# Substitutions in a minibinder against TusC

The target is the sulfurtransferase complex subunit TusC from Gammaproteobacteria.

Target sequence: MKSFLFVMQIDAYDGLKIQEVLDQVLITAAFDQQVSLLLLDDAVYHLLKNQGSGLVGSKDISAIYRSLQIYDIEQIYVEQESLSQRGLNQEQLLIPVTLLSRQKVATTLNSFDHILSA

Starting minibinder: SREEREIFLELAEAVLEAGASKEARKAGRKVVQLIFVGSSEKEIRETVEENRKAFKDKLFREKIAEALERLAEKGFSDSIKRVLKVVQESENQ

A model of the two together, with the target as the first chain:
Amino acid sequence: MKSFLFVMQIDAYDGLKIQEVLDQVLITAAFDQQVSLLLLDDAVYHLLKNQGSGLVGSKDISAIYRSLQIYDIEQIYVEQESLSQRGLNQEQLLIPVTLLSRQKVATTLNSFDHILSA
Amino acid sequence: SREEREIFLELAEAVLEAGASKEARKAGRKVVQLIFVGSSEKEIRETVEENRKAFKDKLFREKIAEALERLAEKGFSDSIKRVLKVVQESENQ
């Protein structure tokens, strides 16, 4: 069993790209690998509870994140500074996350066998 | 793909509706694997037997079968029909 961290950091205005990354996450986890997520920068917007606007694919994205529990993806990290710089807090997110300070991100990355970025 | 995503979501929802026990989650992942690998009927039967604790639960069997029926109606893959066949046969045992 190998540990995988999927780092999502760039804006994925194209809802297709975020869905493709999440498909990869689900396949990896479904075949008995340890999978965790780390969201940085604009990627944090994909987790917002109440978009208030017509988010393309938000229904699909929400369902995908809800299914992560079933595939035992329990470690979902969000960089604290990515939220604060955008005026956001943890209570606005769809799912429970573990906040990491920017200072701790590198240590967290180094604890995984494989790091994949989108 | 959209097909793969729908399979993931349907089976995750079925496991959730069945109570999402540790055994149900494991069995649900095995069902996903069987579909994606295109497993033979023999391999499917072996997997169901290995996970019989989950498949003995009537609610789990019903929810998995309902999800597989919906997926089979969409025509995504013949492996879905093979898995459904075996799951339905386990009801009679």
């Amino acid at each position: 069993m190998k540990s995988f961290l999927f780092v999502m950091q760039i804006d994925a205005y194209d809802g297709l790209k975020i869905q493709e990354v999440l498909d990869q996450v689900l396949i990896t986890a479904a075949f008995d690998q340890q999978v965790s997520l780390l969201l940085l920068d604009d990627a944090v917007y994909h987790l917002l509870k109440n978009q208030g606007s017509g988010l393309v694919g938000s229904k699909d994205i929400s369902a995908i994140y809800r299914s992560l529990q079933i595939y035992d993806i329990e470690q979902i990290y969000v960089e604290q500074e990515s939220l604060s710089q955008r005026g956001l807090n943890q209570e606005q997110l769809l799912i429970p996350v573990t906040l990491l300070s920017r200072q701790k991100v590198a240590t967290t990355l180094n604890s995984f066998d494989h790091i994949l970025s989108a | 793909s959209r097909e793969e995503r729908e399979i993931f979501l349907e089976l995750a929802e079925a496991v959730l509706e069945a109570g999402a026990s540790k055994e149900a989650r494991k069995a649900g992942r095995k069902v996903v694997q069987l579909i994606f690998v295109g497993s033979s009927e023999k391999e499917i039967r072996e997997t169901v037997e290995e996970n019989r604790k989950a498949f003995k639960d009537k609610l789990f069997r019903e929810k998995i079968a309902e999800a597989l029926e919906r997926l089979a109606e969409k025509g995504f893959s013949d492996s879905i029909k093979r898995v459904l066949k075996v799951v339905q046969e386990s009801e009679n045992q």

All structures and binding effects below are computed predictions, not measurements.

## Design 1: L to A at position 9, L to I at 16, F to Q at 36

What happens when these substitutions in the binder's first two helices are combined?

Prediction: Computed binding goes down sharply against the baseline, the starting design. There, L9 touches the target's A63 and I64, L16 its I70, and F36 its F31. Lost hydrophobic contact is a plausible cause, but the variant has no reliable pose and no substitution is isolated.

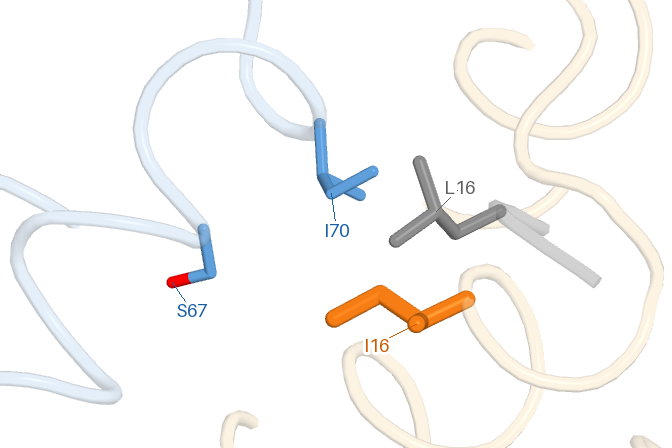
L to I at position 16 near target S67 and I70, with the old side chain gray, the new one orange and target residues blue. Dashes in these pictures mark polar contacts in a single prediction; the text follows the consensus of the predictions, so the two can differ.

## Design 2: F to Y at position 8

What does adding a hydroxyl to this first-helix ring do?

Prediction: Computed binding goes down. F8 lies against the target's L26, I27 and Y71, with a backbone hydrogen bond to Y71. The variant's placement is uncertain, but a larger, more polar ring may suit this hydrophobic patch poorly.

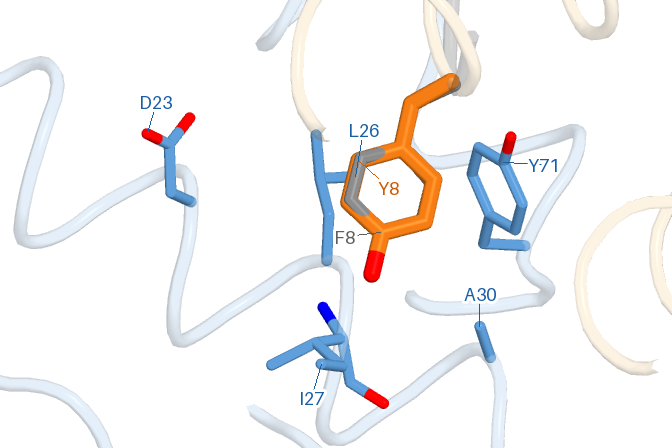
F to Y at position 8, with target L26, I27 and Y71.

## Design 3: R to E at position 29

How does reversing this charge in the second helix affect binding?

Prediction: Computed binding goes down steeply. R29 forms salt bridges with the target's D32 and D72 and touches its Y71. No dependable pose emerges, but glutamate would presumably repel the aspartates that arginine attracts.

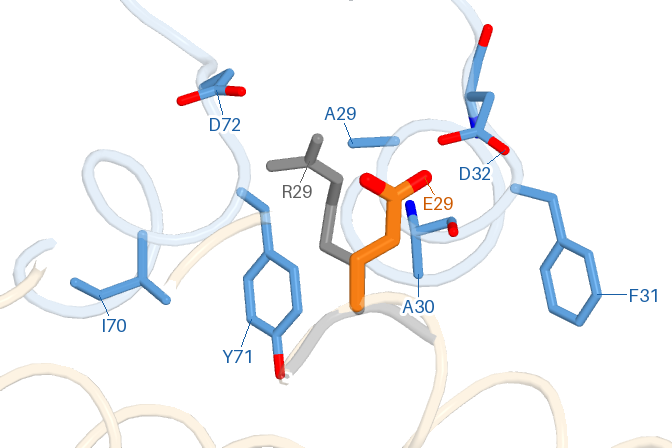
R to E at position 29, laid onto the earlier pose near target D32, Y71 and D72.

## Design 4: R to K at position 5, L to A at 9, R to F at 29

What follows from exchanging two arginines and shortening a leucine?

Prediction: Computed binding goes down. The substitutions put at risk R5's salt bridge to target D23, L9's contact with target A63 and I64, and R29's bridges to target D32 and D72. The new arrangement is unresolved, and their effects cannot be separated.

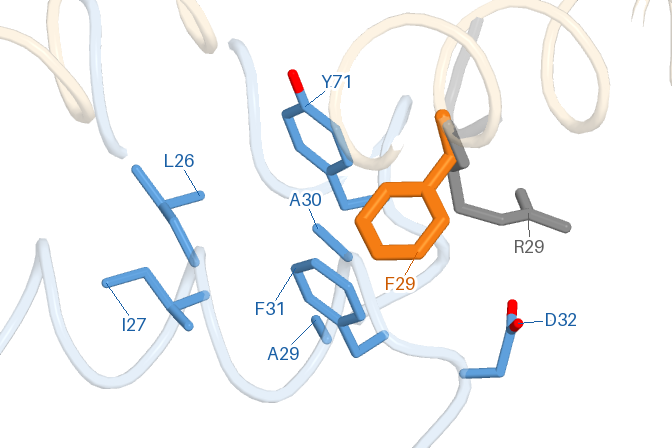
R to F at position 29, laid onto the earlier pose near target A30, D32 and Y71.

## Design 5: A to W at position 12

What does a large ring do at this first-helix position?

Prediction: It makes computed binding go down. The small A12 sits against the target's I70 and Y71, so tryptophan may not have room, though no trustworthy pose confirms this.

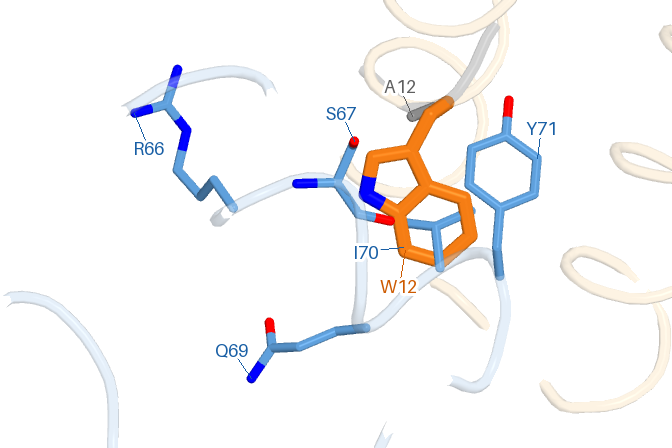
A to W at position 12, laid onto the earlier pose near target S67, I70 and Y71.

## Design 6: F to L at position 8

How does an aliphatic side chain compare with the ring?

Prediction: Computed binding goes up sharply, and this becomes the baseline. L8 keeps the contacts with target L26, I27 and Y71, including the backbone hydrogen bond. Elsewhere, binder R25 gains contact with target D72 and binder R29 with target A30, while binder R5 leaves target Q19. The smaller, flexible leucine may let the helices seat better.

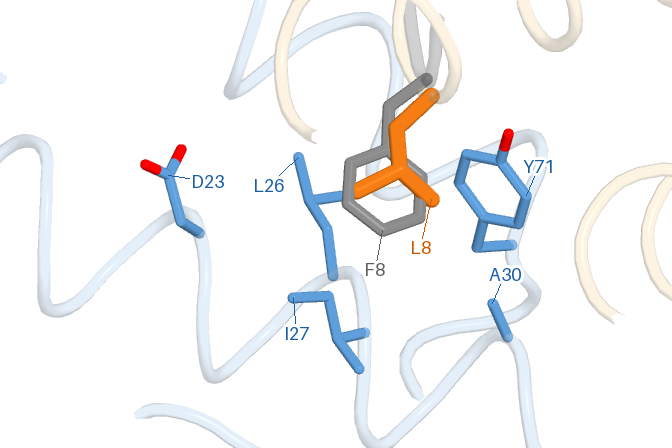
F to L at position 8, with target L26, I27 and Y71.

## Design 7: R to Q at position 29

What happens with a polar but neutral residue here?

Prediction: Computed binding goes down a long way. Q29 still touches the target's Y71, but loses arginine's contact with A30 and its salt bridges to D32 and D72. Together with the glutamate result, this suggests that the positive charge matters.

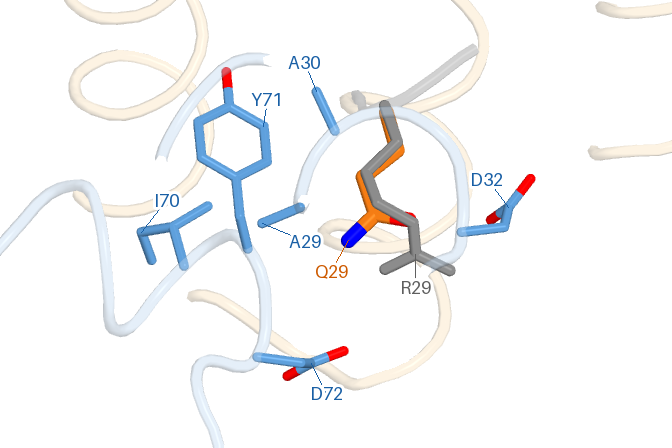
R to Q at position 29, with target D32, Y71 and D72.

## Design 8: V to L at position 37

Does a longer hydrophobic side chain in the second helix make a difference?

Prediction: Computed binding stays about level. Either residue touches the target's F31, and although binder R5 regains target Q19, the extra carbon appears to add little. The baseline keeps V37.

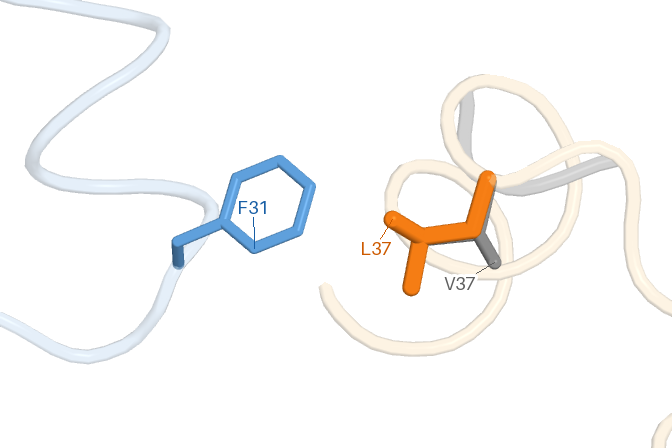
V to L at position 37, beside target F31.

## Design 9: G to M at position 28

What does giving this second-helix position a side chain do?

Prediction: Computed binding is essentially unchanged, so the substitution is not kept. G28 has no steady target contact, whereas M28 reaches the target's I70 and Y71. An added contact does not guarantee a gain.

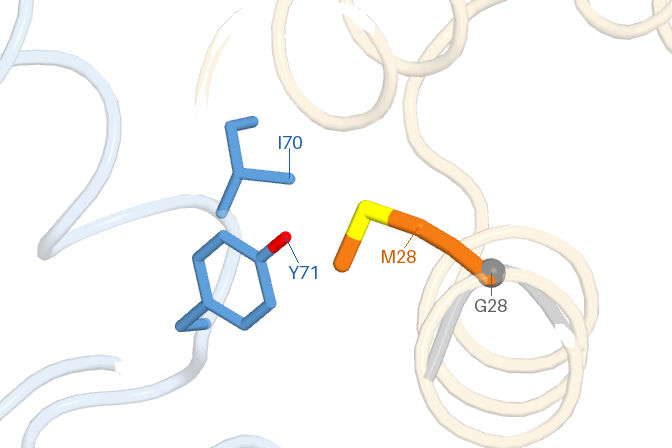
G to M at position 28, with target I70 and Y71.

## Design 10: G to M at position 28, V to I at 32, E to R at 46

How does that methionine fare alongside substitutions in the second and third helices?

Prediction: Computed binding goes up, and all three enter the baseline. M28 again meets target I70 and Y71. I32 keeps valine's contact with target Y71 and adds A30, while position 46 makes no steady target contact before or after. Binder R5 also gains a hydrogen bond to target Q19.

Fuller packing around Y71 may help. Since methionine alone changes little, the gain seems to need at least one of its companions, but which is unclear.

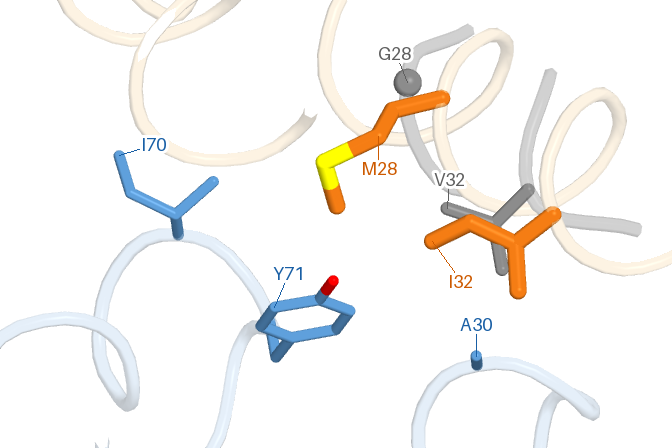
V to I at position 32 and G to M at 28, with target A30, I70 and Y71.

## Design 11: I to L at position 7, M to F at 28, F to K at 36

What results from introducing one aromatic ring, removing another and swapping isoleucine for leucine?

Prediction: Computed binding goes down heavily. Position 7 stays off the interface, F28 still meets target I70 and Y71, and K36 retains phenylalanine's contacts with target I27 and F31. However, binder R29 loses its salt bridge to target D32. A rigid ring at 28 or a charge at 36 might disturb the fit, but neither is tested alone.

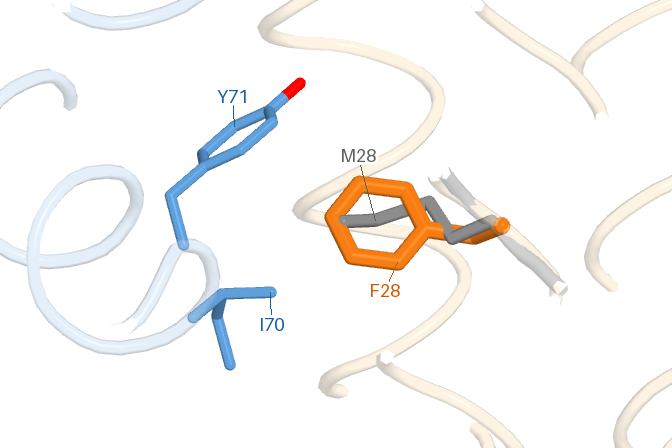
M to F at position 28, with target I70 and Y71.

## Design 12: E to R at position 4, I to V at 32, Q to E at 33

What do two charge changes and a shorter side chain do together?

Prediction: The combination makes computed binding go down sharply. Position 4 still touches target I27, but V32 only grazes target A30 and Y71. E33 keeps target F31 while losing glutamine's hydrogen bonds to D32 and the A30 backbone. Looser packing and a negative charge near D32 could each contribute.

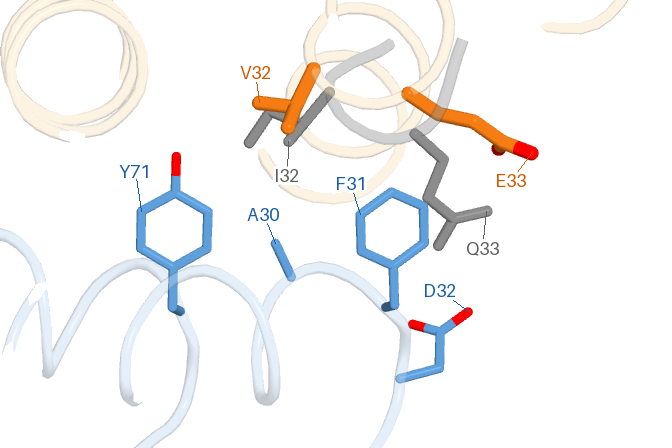
Q to E at position 33 and I to V at 32, with target A30, F31, D32 and Y71.

## Design 13: L to K at position 16

How does a charged residue behave at this first-helix position?

Prediction: Computed binding goes up, making this the baseline. Like leucine, K16 rests against the target's I70, and it adds a hydrogen bond to the backbone of target R66. Lysine probably suits the spot because its carbon chain preserves the packing while its amino group reaches a polar partner.

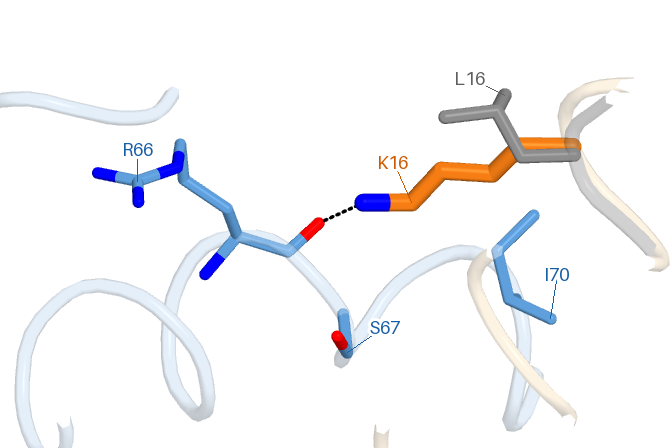
L to K at position 16, with target R66, S67 and I70.

## Design 14: L to R at position 8

What happens when this leucine gives way to a positive residue?

Prediction: Computed binding goes down substantially. R8 forms a salt bridge with target D23 and keeps L26 and the backbone hydrogen bond to Y71, but gives up packing against I27 and Y71. Binder A12 also loses target Y71. The new bridge apparently cannot make up for the lost hydrophobic fit.

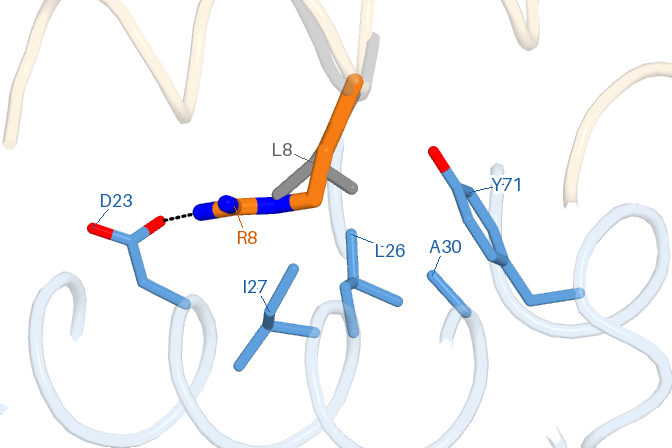
L to R at position 8, with target D23, L26, I27 and Y71.

## Design 15: M to W at position 28, Q to V at 33, V to F at 37

How does the second helix respond to these hydrophobic substitutions?

Prediction: Computed binding goes down steeply. W28 fails to hold methionine's contacts with target I70 and Y71. V33 and F37 still touch target F31, but valine cannot make glutamine's hydrogen bonds to target A30 and D32. Binder K16 also loses its bond to target R66. Any of these losses may contribute.

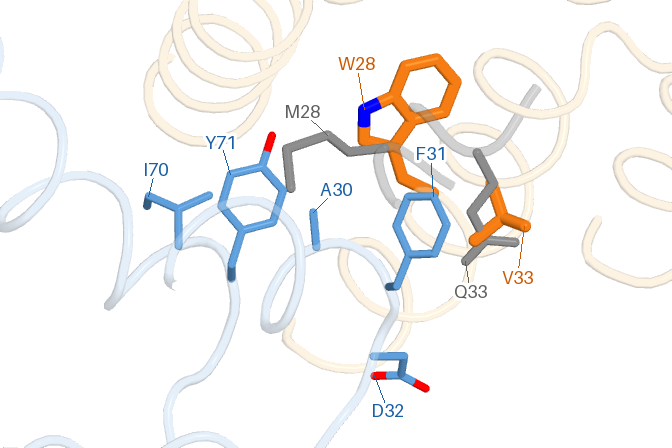
Q to V at position 33 and M to W at 28, with target A30, D32, I70 and Y71.

## Design 16: K to N at position 30

What does neutralizing this second-helix lysine do?

Prediction: Computed binding holds roughly steady, and the baseline keeps K30. Its salt bridge to target D32 disappears, and N30 finds no lasting partner. The bridge may be dispensable because binder R29 and Q33 already engage D32.

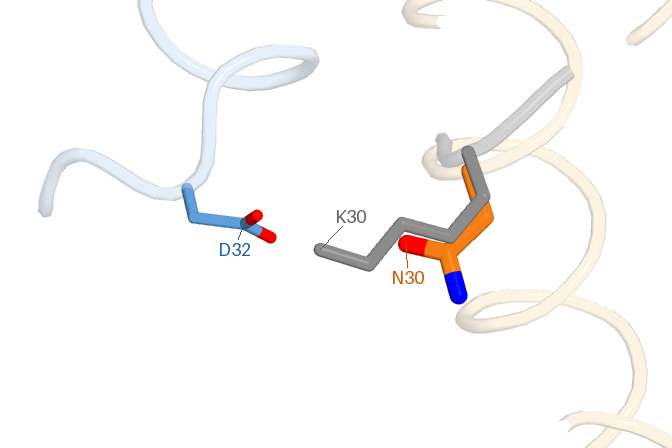
K to N at position 30, near target D32.

## Design 17: R to A at position 5

What is the effect of trimming this first-helix arginine?

Prediction: Computed binding goes down by a wide margin. In the baseline, R5 touches the target's Q19 and I64 and forms salt bridges with its D23 and D60. A5 merely touches D23, suggesting that arginine's reach and charge anchor this end of the helix.

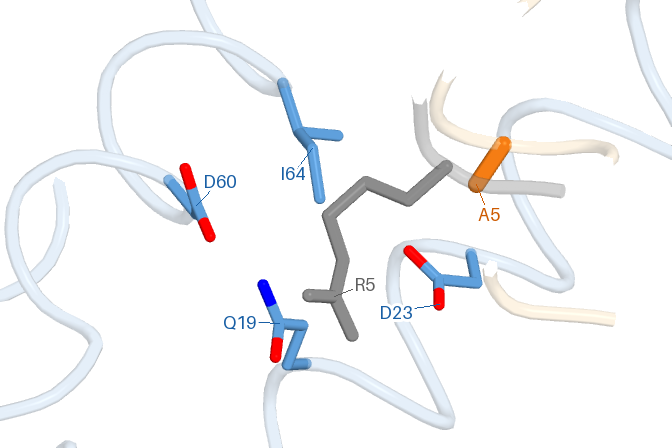
R to A at position 5, with target Q19, D23, D60 and I64.

## Design 18: L to F at position 8, M to G at 28, Q to R at 33

What happens when two starting residues return alongside a new arginine?

Prediction: Computed binding goes down sharply. F8 keeps leucine's contacts and adds target A30, while R33 keeps the hydrogen bond to the A30 backbone and forms a salt bridge with target D32. But G28 leaves target I70 and Y71, and binder K16 loses target R66 and I70. The earlier comparison at position 8 makes phenylalanine a likely contributor, though it is not isolated here.

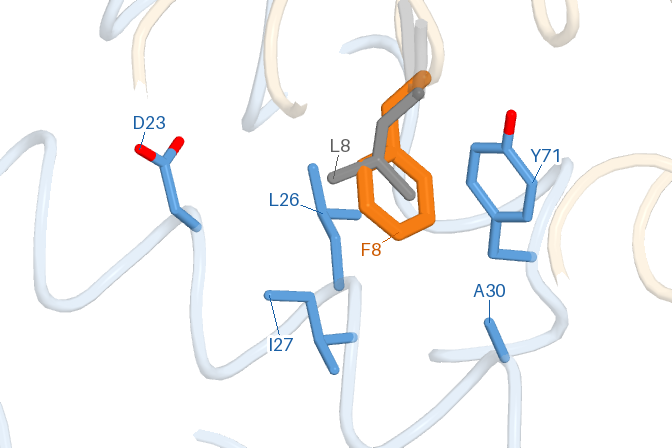
L to F at position 8, with target L26, I27, A30 and Y71.

## The final design

Design 13 is the best overall, with computed binding far above the start and a confidently modelled interface. It carries F to L at position 8, L to K at 16, G to M at 28, V to I at 32 and E to R at 46.

Final sequence: SREEREILLELAEAVKEAGASKEARKAMRKVIQLIFVGSSEKEIRRTVEENRKAFKDKLFREKIAEALERLAEKGFSDSIKRVLKVVQESENQ

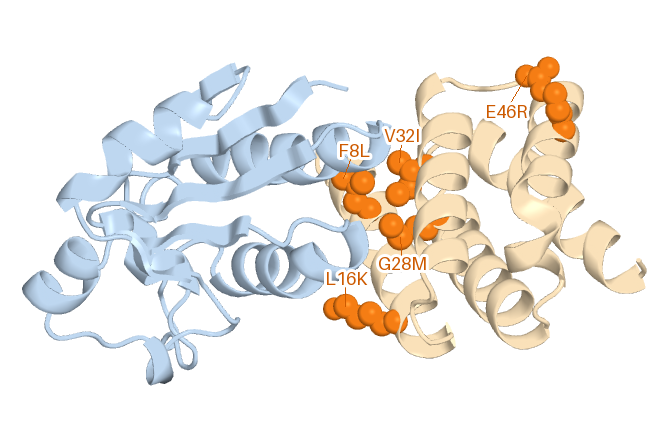
The final complex, with the target pale blue, the binder pale orange and side chains that differ from the start as orange spheres.

## What TusC wants from a binder

The predictions favor a closely fitted hydrophobic center with positive charges around it. Binder position 8 does best with leucine against target L26, I27 and Y71. A small A12 suits target I70 and Y71, while M28 and I32 pack nearby, with support only as part of a combination. Binder L9, F36 and V37 supply further hydrophobic contact, and leucine is tolerated at 37.

Around this center, the predictions favor arginine at binder position 5 for target D23 and D60, arginine at 29 for target D32 and D72, and lysine at 16 for target I70 and the R66 backbone. Binder Q33 hydrogen-bonds to target A30 and D32 and seems worth keeping, although it is never changed alone. Binder K30 appears optional.

The predictions argue against aromatic or positive residues at position 8, tryptophan at 12, and removing the arginine at 5 or 29. Large rings at 28 are also suspect, though tested only in combinations.